Mutating an antibody Fv against a YbjN domain protein

The target, a YbjN domain-containing protein from Candidatus Thorarchaeota: MSKLDDIAALLDEIEIIYTREEAGLLMVWDTAQFDDLKVLILASPDENWIFITALFTKFSKIPQEEQHKLMYDMLVSSWKVNGVKFVITKDDYISVTAETNDTDLTGEELRTLIDNTVGACDVLATFTPGYGD

The starting antibody Fv: VH: DVQLQESGPSLVKPSQTLSLTCSVTGDPDYYGPWSWIRKFPGNRLEYMGYVTVIGFPYYNPSLKSRISITRDTSKNQYYLDLNSVTTEDTATYYCANANDGYWGQGTLVTVSA VL: DIVLTQSPATLSVTPGNSVSLSCRASQSVKRFLHWYQQKSHESPRLLIKAASTRLSGIPSRFSGSGSGTDFTLSINSVETEDFGMYFCQQYYGQLLTFGGGTKLEIK

Predicted starting complex, target first:
């Protein structure tokens, strides 16, 4: 019984549609800013953490003159939005990520993490160059 | 289109480290793992490990003390290091993006004194 | 470890006939099973995803079925290019595993 199996059972309970991928659970959301927003749920290798994450373009593809403002807006947004980080991954992706090591996670708590992550993706789109054509 | 290609030595001595590089061309629309898989003589396939889109490695427990899978996204490359090899590590090594079904051509590595 | 047992090990068939290849898991993997084809001197080719989903470009004569522990790959009217090795692979567990393979050969 894997951590992702436990999370999948919670998604079934709260009636969120997902697809099992080889390394995670994939959700697709239509939002105010996105058609078909991909949000992935992953477990850490030691099974102690889950991550709810969306990846966007590489930070290095943002025009240099816009990078400072983007980083500032991401940091401020991480403070303002509950339970979610706006980050640049070690692989240079702009990302929105929620995480928890809660061993007694409920379906309601999982829904809150997902809603916060999806909502933060819309926030990211409002200040990131090249989004919201 | 995405293409993967393995590179590295074809002959490695016992007790040394086997180091392979997977070079990726194209721009995959990717949410699946980047994997190393090997095929032994006799057609047995073994999943060695993978790294997720957020950089988490997962290793086959039989290899856990010897294996490292890493990425350098600035070069579009990912790497296999397998320490302390023996003749039982002789195999054809593949890199793969399993979610999209992309595989490299494979590289035969022989471990021999 | 989730063990996948493929049968038969070798299957001889005359082109035009239909075949079924079996993959049995040591525990339920739900529908999280892939089918691969590998011809001599080629890399594995993903045919069927998630037990039954045929990938784009895969001929309609290939189909997959099953869930839980018992899975079948069917090839209707085998063609000469279909000969080679077939592997199942599960991704239900964290440790991804392959079956031992079925060799599909002429005659």
């Amino acid at each position: 019984m894997s951590k992702l199996d436990d999370i999948a059972a919670l998604l079934d309970e709260i009636e969120i549609i997902y697809t099992r991928e080889e390394a995670g659970l994939l959700m697709v959301w239509d939002t105010a800013q996105f058609d078909d927003l991909k949000v992935l749920i992953l477990a850490s290798p030691d099974e102690n953490w889950i991550f709810i994450t969306a990846l966007f373009t590489k930070f290095s593809k943002i025009p240099q003159e816009e990078q400072h403002k983007l980083m500032y807006d991401m940091l401020v947004s991480s403070w303002k939005v509950n339970g979610v980080k706006f980050v640049i991954t070690k692989d240079d992706y702009i990302s929105v990520t929620a995480e928890t090591n809660d061993t007694d996670l409920t379906g309601e708590e999982l829904r809150t993490l997902i809603d916060n992550t999806v909502g933060a993706c819309d926030v990211l789109a409002t200040f990131t160059p090249g989004y919201g054509d | 289109d995405v293409q993967l290609q393995e590179s590295g030595p074809s002959l490695v001595k016992p007790s040394q480290t086997l180091s392979l590089t997977c070079s990726v061309t194209g721009d995959p629309d990717y949410y699946g793992p980047w994997s190393w898989i090997r095929k032994f003589p006799g057609n047995r396939l073994e999943y060695m490990g993978y790294v997720t889109v957020i950089g988490f490695p997962y290793y086959n427990p039989s290899l856990k003390s010897r294996i490292s899978i890493t990425r350098d996204t600035s070069k579009n490359q990912y790497y296999l290091d397998l320490n302390s090899v023996t003749t039982e590590d002789t195999a054809t090594y593949y890199c793969a993006n399993a979610n999209d079904g992309y595989w490299g051509q494979g590289t035969l590595v022989t471990v021999s004194a | 470890d989730i063990v996948l047992t493929q049968s038969p090990a070798t299957l001889s068939v005359t082109p035009g006939n239909s075949v079924s290849l079996s993959c049995r898991a040591s525990q339920s993997v739900k529908r999280f099973l892939h089918w691969y084809q590998q011809k001599s001197h080629e890399s594995p080719r993903l045919l069927i995803k998630a037990a039954s989903t045929r990938l784009s470009g895969i001929p309609s004569r290939f189909s997959g079925s099953g869930s839980g522990t018992d899975f079948t790959l069917s090839i209707n009217s085998v063609e000469t290019e279909d000969f080679g090795m077939y592997f199942c692979q599960q991704y239900y567990g964290q440790l991804l595993t392959f079956g031992g393979g079925t060799k599909l050969e002429i005659k």

The site spans the target's strands, including Arg20, Glu21, Leu42, Phe51 and Leu55, the loops carrying Glu22 and Pro45, and Asp5 on a helix. Residues are numbered sequentially along each chain. Every structure is predicted, and every effect comes from comparing modelled interfaces, not from measurement. Each round mutates the incumbent, the best design so far.

If I introduce heavy-chain Tyr58Leu, does predicted binding go down? Yes, it drops. This CDR-H2 mutation trades an aromatic ring and its hydroxyl for a branched aliphatic side chain. Neither the start nor the variant is placed reliably on the target, so contacts cannot explain the drop.

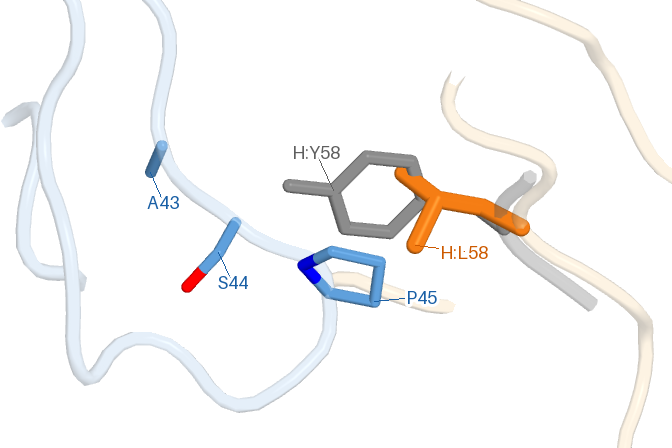
Heavy-chain Tyr58Leu with target Ala43, Ser44 and Pro45, showing the old side chain in gray, the new in orange and target residues in blue. These views use one predicted model apiece and draw its polar contacts as dashes; the description keeps to bonds found in a majority of the models.

Is the heavy-chain Phe56Asn variant likely to gain or lose affinity? It is predicted to lose affinity. A small polar amide replaces a large hydrophobic ring in CDR-H2, but the binding mode is too uncertain to identify a lost contact.

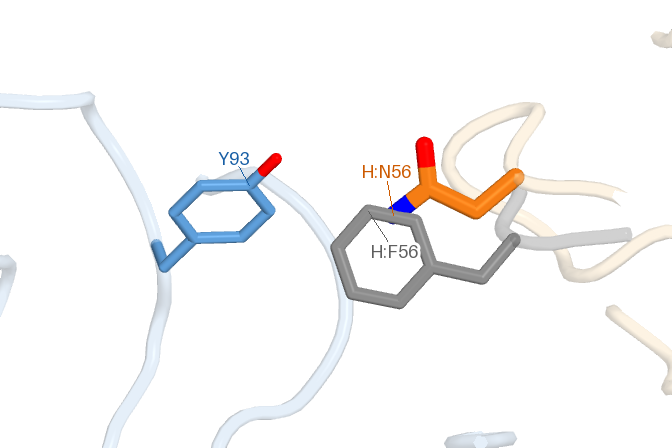
Heavy-chain Phe56Asn with target Tyr93, the old binder laid onto the new pose.

Do heavy-chain Pro33Arg and light-chain Phe32Ser together make the association less stable? Yes, the modelled association weakens. CDR-H1 exchanges a rigid proline for a long cation, and CDR-L1 loses a ring. With two mutations and no dependable pose, neither can be singled out.

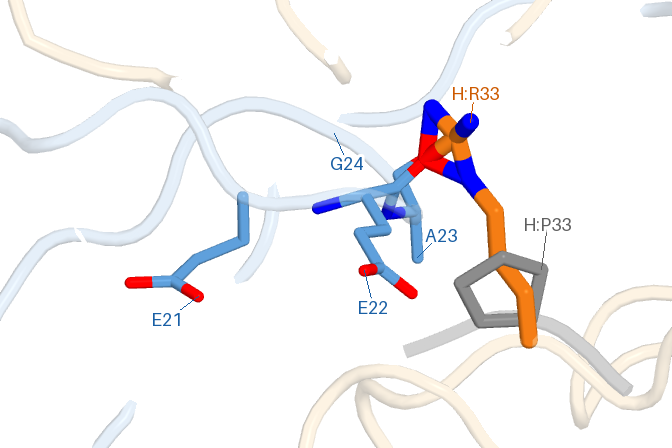
Heavy-chain Pro33Arg with target Glu21, Glu22, Ala23 and Gly24.

Suppose I order heavy-chain Tyr50His with Gly55Glu: should it bind better or worse than the incumbent? Worse, by prediction. CDR-H2 gets a smaller ring, and an acid in place of a flexible glycine. The placement again stays unresolved, leaving the cause unknown and the start as incumbent.

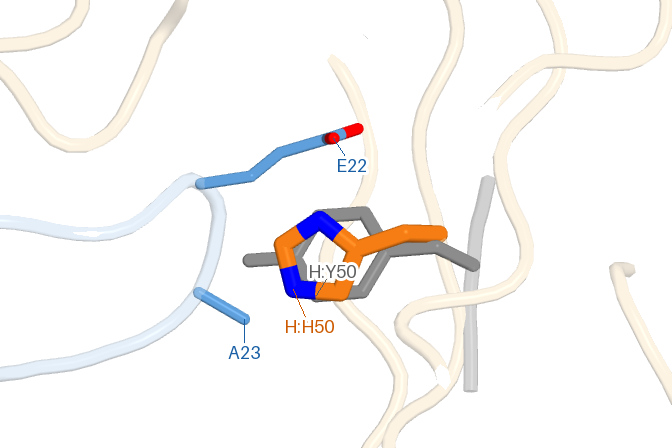
Heavy-chain Tyr50His with target Glu22 and Ala23.

Does light-chain Phe32Tyr leave the Fv binding better or worse? Far better, the prediction says. The Fv now takes a well-defined position, with this CDR-L1 tyrosine lying against target Arg20. Aromatic rings pair well with arginine's flat, charged group, and the added hydroxyl may suit the polar surroundings, though this one contact hardly explains so large a gain. The variant becomes the incumbent.

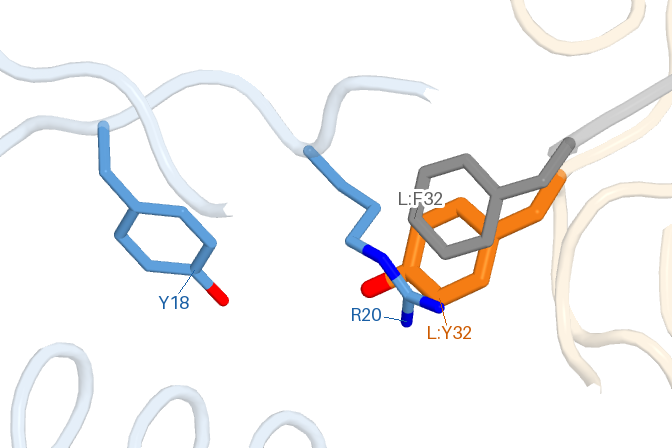
Light-chain Phe32Tyr with target Tyr18 and Arg20.

If I make heavy-chain Ala98Leu in this round, does predicted binding fall? Yes, steeply. Ala98, in CDR-H3, only grazes target Glu22, and with leucine the complex loses its defined arrangement. A light contact need not mean spare room: leucine probably crowds the Glu22 loop or the antibody's own neighbouring residues.

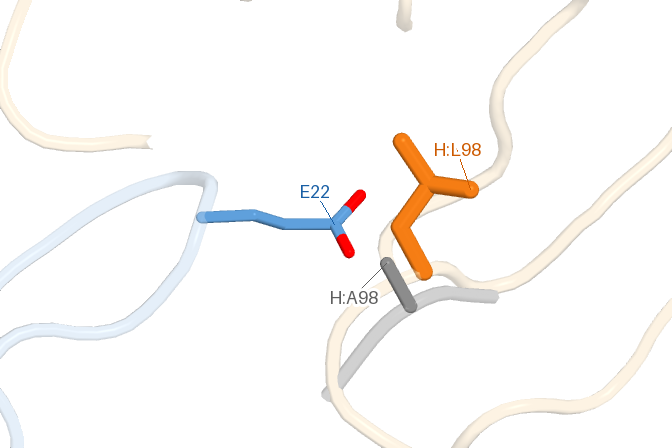
Heavy-chain Ala98Leu with target Glu22.

Should heavy-chain Phe56Tyr with Tyr58Arg gain or lose affinity? The pair is expected to lose a great deal. In the incumbent, Phe56 rests on target Ser44, Pro45 and Phe51, while Tyr58 also leans on Pro45. The variant has no reliable pose. Adding a hydroxyl and a charge may spoil this largely nonpolar contact, but the round cannot divide the blame.

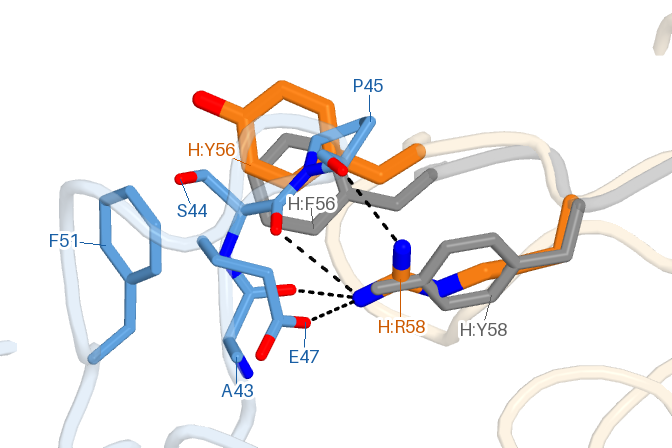
Heavy-chain Phe56Tyr and Tyr58Arg with target Ala43, Ser44, Pro45, Glu47 and Phe51.

Does combining heavy-chain Ala98Leu with light-chain Leu96Tyr destabilize the association? Yes, the modelled complex is far less stable. Both original residues meet target Glu22, Ala98 faintly and Leu96 more fully from CDR-L3, and the variant cannot be placed with confidence. Ala98Leu was already very costly alone, so this says little about Leu96Tyr.

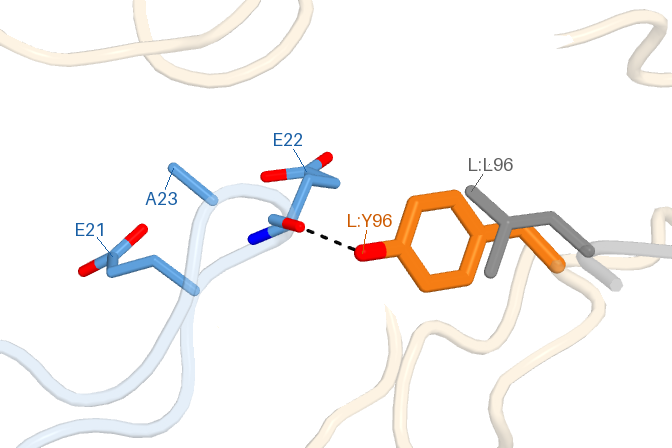
Light-chain Leu96Tyr with target Glu21, Glu22 and Ala23.

If I order heavy-chain Thr52Val with Asn99Gln, do I get a better or worse binder? Better; predicted binding improves. In CDR-H2, Thr52 only brushes target Ala23 and Leu42, whereas the similarly sized but nonpolar valine settles against Leu42. In CDR-H3, Asn99 simply touches target Glu21. Glutamine, one carbon longer, contacts both Glu21 and Glu22, hydrogen bonding to the former and to the backbone of the latter. Either mutation could supply the gain, and both carry forward.

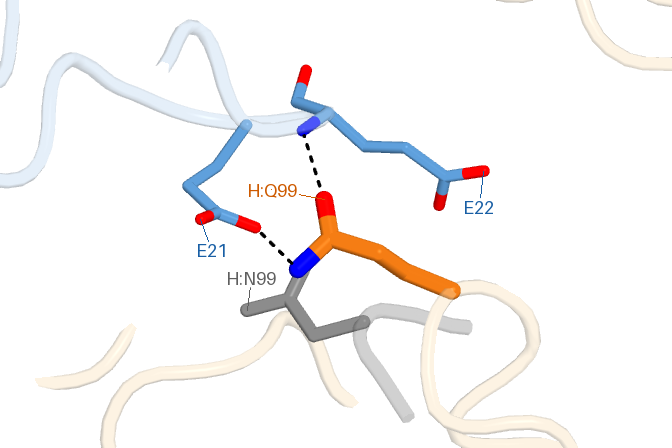
Heavy-chain Asn99Gln with target Glu21 and Glu22.

Do heavy-chain Ile54Leu and light-chain Leu96Tyr leave binding better or worse than the incumbent's? Better, as computed. Leu54 covers the same target residues as isoleucine, Leu42, Phe51 and Thr53, with different branching. Tyr96 keeps leucine's contact with target Glu22 and adds a hydrogen bond to its backbone, which a leucine side chain cannot make.

Nearby heavy-chain contacts shift too. Tyr30 takes over from Tyr31 in nestling against target Leu55, Phe56 replaces Val52 on target Leu42, and Pro33 leaves target Ala23. The new hydrogen bond is a plausible contributor, but neither mutation is isolated. Both join the incumbent.

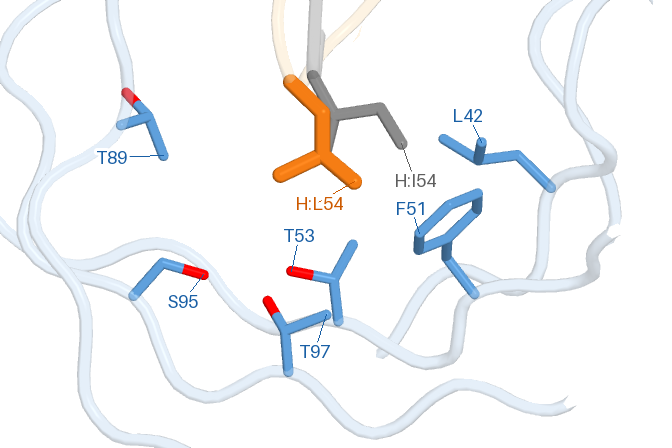
Heavy-chain Ile54Leu with target Leu42, Phe51 and Thr53.

If I introduce heavy-chain Tyr31Gln and light-chain Tyr32His, does predicted binding go down? Yes, it drops. From CDR-H1, Tyr31 hydrogen bonds to the backbone of target Lys38 and Leu55 and lies against Lys38 and Leu40. Glutamine merely skims target Leu55 and Phe56. Heavy-chain Tyr30 also loses target Leu55 and Tyr93, and heavy-chain Pro33 loses target Glu22. Light-chain His32 still meets target Arg20, so the heavy-chain mutation looks the likelier cause, though it is not tested alone.

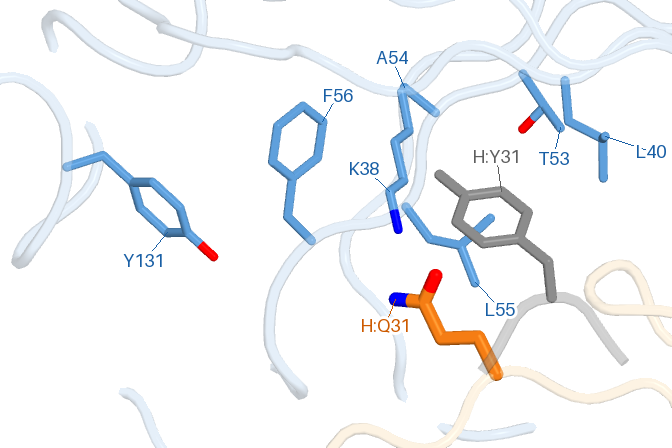
Heavy-chain Tyr31Gln with target Lys38, Leu40, Leu55 and Phe56.

Is light-chain Tyr92Ile likely to gain or lose affinity? Likely neither; predicted affinity holds about steady. This CDR-L3 tyrosine touches and hydrogen bonds to target Asp5, while its backbone bonds to target Arg20. Isoleucine keeps only the contact with Asp5, and heavy-chain Tyr31 regains its packing against target Leu55. The lost bonds may be worth little or may be offset. The incumbent stays.

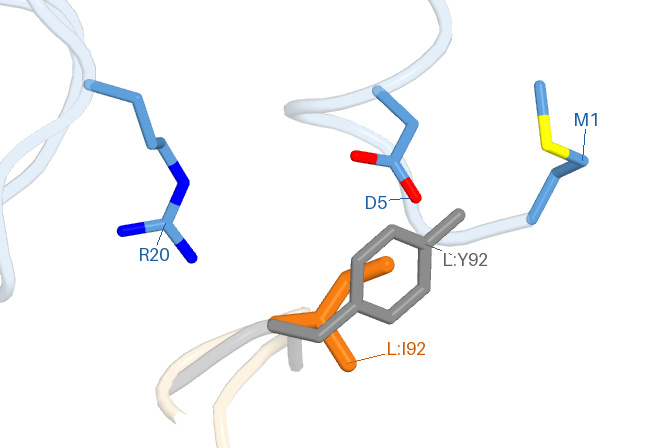
Light-chain Tyr92Ile with target Met1, Asp5 and Arg20.

Do heavy-chain Leu54Met and light-chain Tyr91Arg make the association less stable? Yes, much less stable in the prediction. Leu54 sits on target Leu42, Phe51 and Thr53. Tyr91, in CDR-L3, spans target Arg20, Glu21 and Glu22, with its backbone hydrogen bonded to Arg20. Once a flexible methionine and a charged arginine replace them, no convincing pose remains, and either could be responsible.

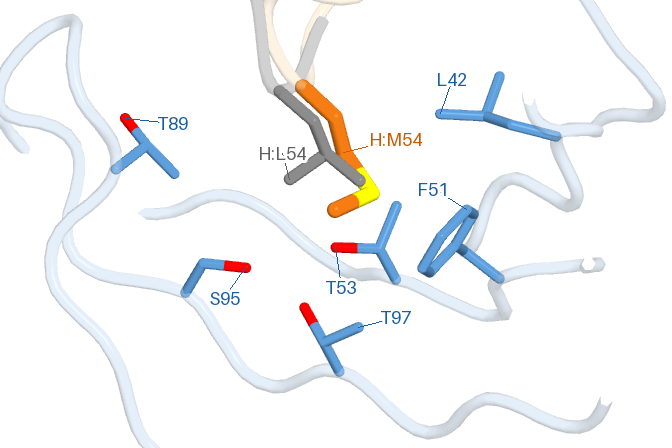
Heavy-chain Leu54Met with target Leu42, Phe51 and Thr53.

Would light-chain Tyr91Lys, ordered alone, bind better or worse than the incumbent? Far worse, by prediction. Tyrosine's contacts along target Arg20 to Glu22 give way to an uncertain placement. Two glutamates might seem to invite a cation, but lysine lacks the broad ring and could be repelled by Arg20. The same reasoning fits Tyr91Arg, so that round is no proof against heavy-chain Leu54Met.

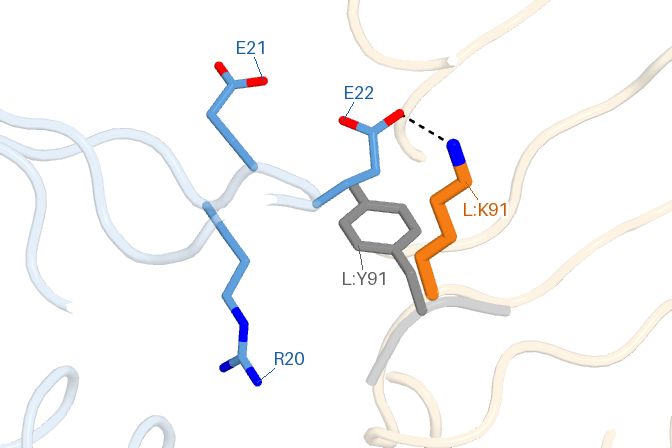
Light-chain Tyr91Lys with target Arg20, Glu21 and Glu22.

Does heavy-chain Tyr58Arg by itself leave binding better or worse? Far worse, as modelled. Arginine preserves tyrosine's hydrogen bond to the backbone of target Ala43 but loses the contact with Pro45. Light-chain Gln94 loses its bonds to the backbone of target Ala43 and Ser44, and heavy-chain Leu54 leaves target Thr53. New contacts, heavy-chain Val53 with target Leu42 and heavy-chain Phe56 with target Ser44, do not compensate. The ring against proline probably steadies this region, which also fits the earlier losses with Tyr58Leu and the Tyr58Arg pair.

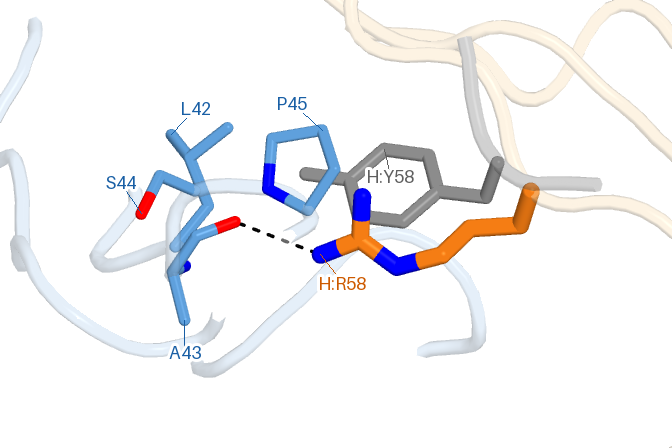
Heavy-chain Tyr58Arg with target Leu42, Ala43, Ser44 and Pro45.

The best design overall carries heavy-chain Thr52Val, Ile54Leu and Asn99Gln with light-chain Phe32Tyr and Leu96Tyr. It has a confidently modelled interface and is predicted to bind far better than the start.

Its sequence: VH: DVQLQESGPSLVKPSQTLSLTCSVTGDPDYYGPWSWIRKFPGNRLEYMGYVVVLGFPYYNPSLKSRISITRDTSKNQYYLDLNSVTTEDTATYYCANAQDGYWGQGTLVTVSA VL: DIVLTQSPATLSVTPGNSVSLSCRASQSVKRYLHWYQQKSHESPRLLIKAASTRLSGIPSRFSGSGSGTDFTLSINSVETEDFGMYFCQQYYGQLYTFGGGTKLEIK

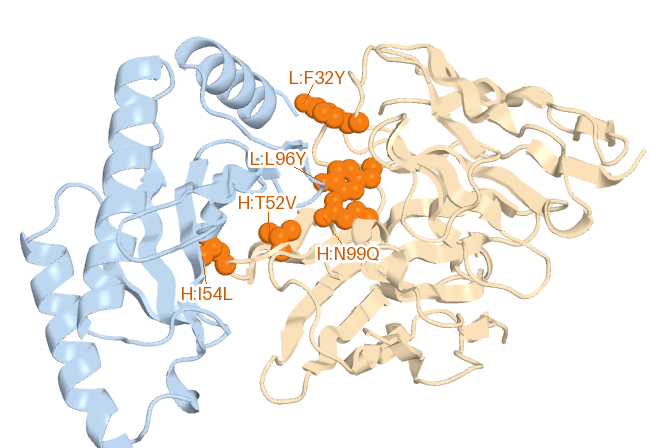
The whole final complex, with the target in pale blue, the binder in pale orange and side chains that differ from the start as orange spheres.

What does this target want from a binder? Around target Arg20 to Glu22, the predictions favor tyrosines at light-chain 32 and 91 and uncharged hydrogen-bond donors. Heavy-chain Gln99 and light-chain Tyr96 reach the Glu22 backbone, while heavy-chain Tyr47 and light-chain His34 and Gln89 also bond to that glutamate. Over target Leu42, Phe51 and Pro45, they favor hydrophobic side chains at heavy-chain 54 and 56 and tyrosine at 58. Heavy-chain Tyr31 appears worth keeping for its bonds to the target's backbone, whereas light-chain 92 tolerates isoleucine.

The predictions disfavor leucine's bulk at heavy-chain 98 and a positive charge in place of the ring at light-chain 91 or heavy-chain 58, even with acidic target residues close by.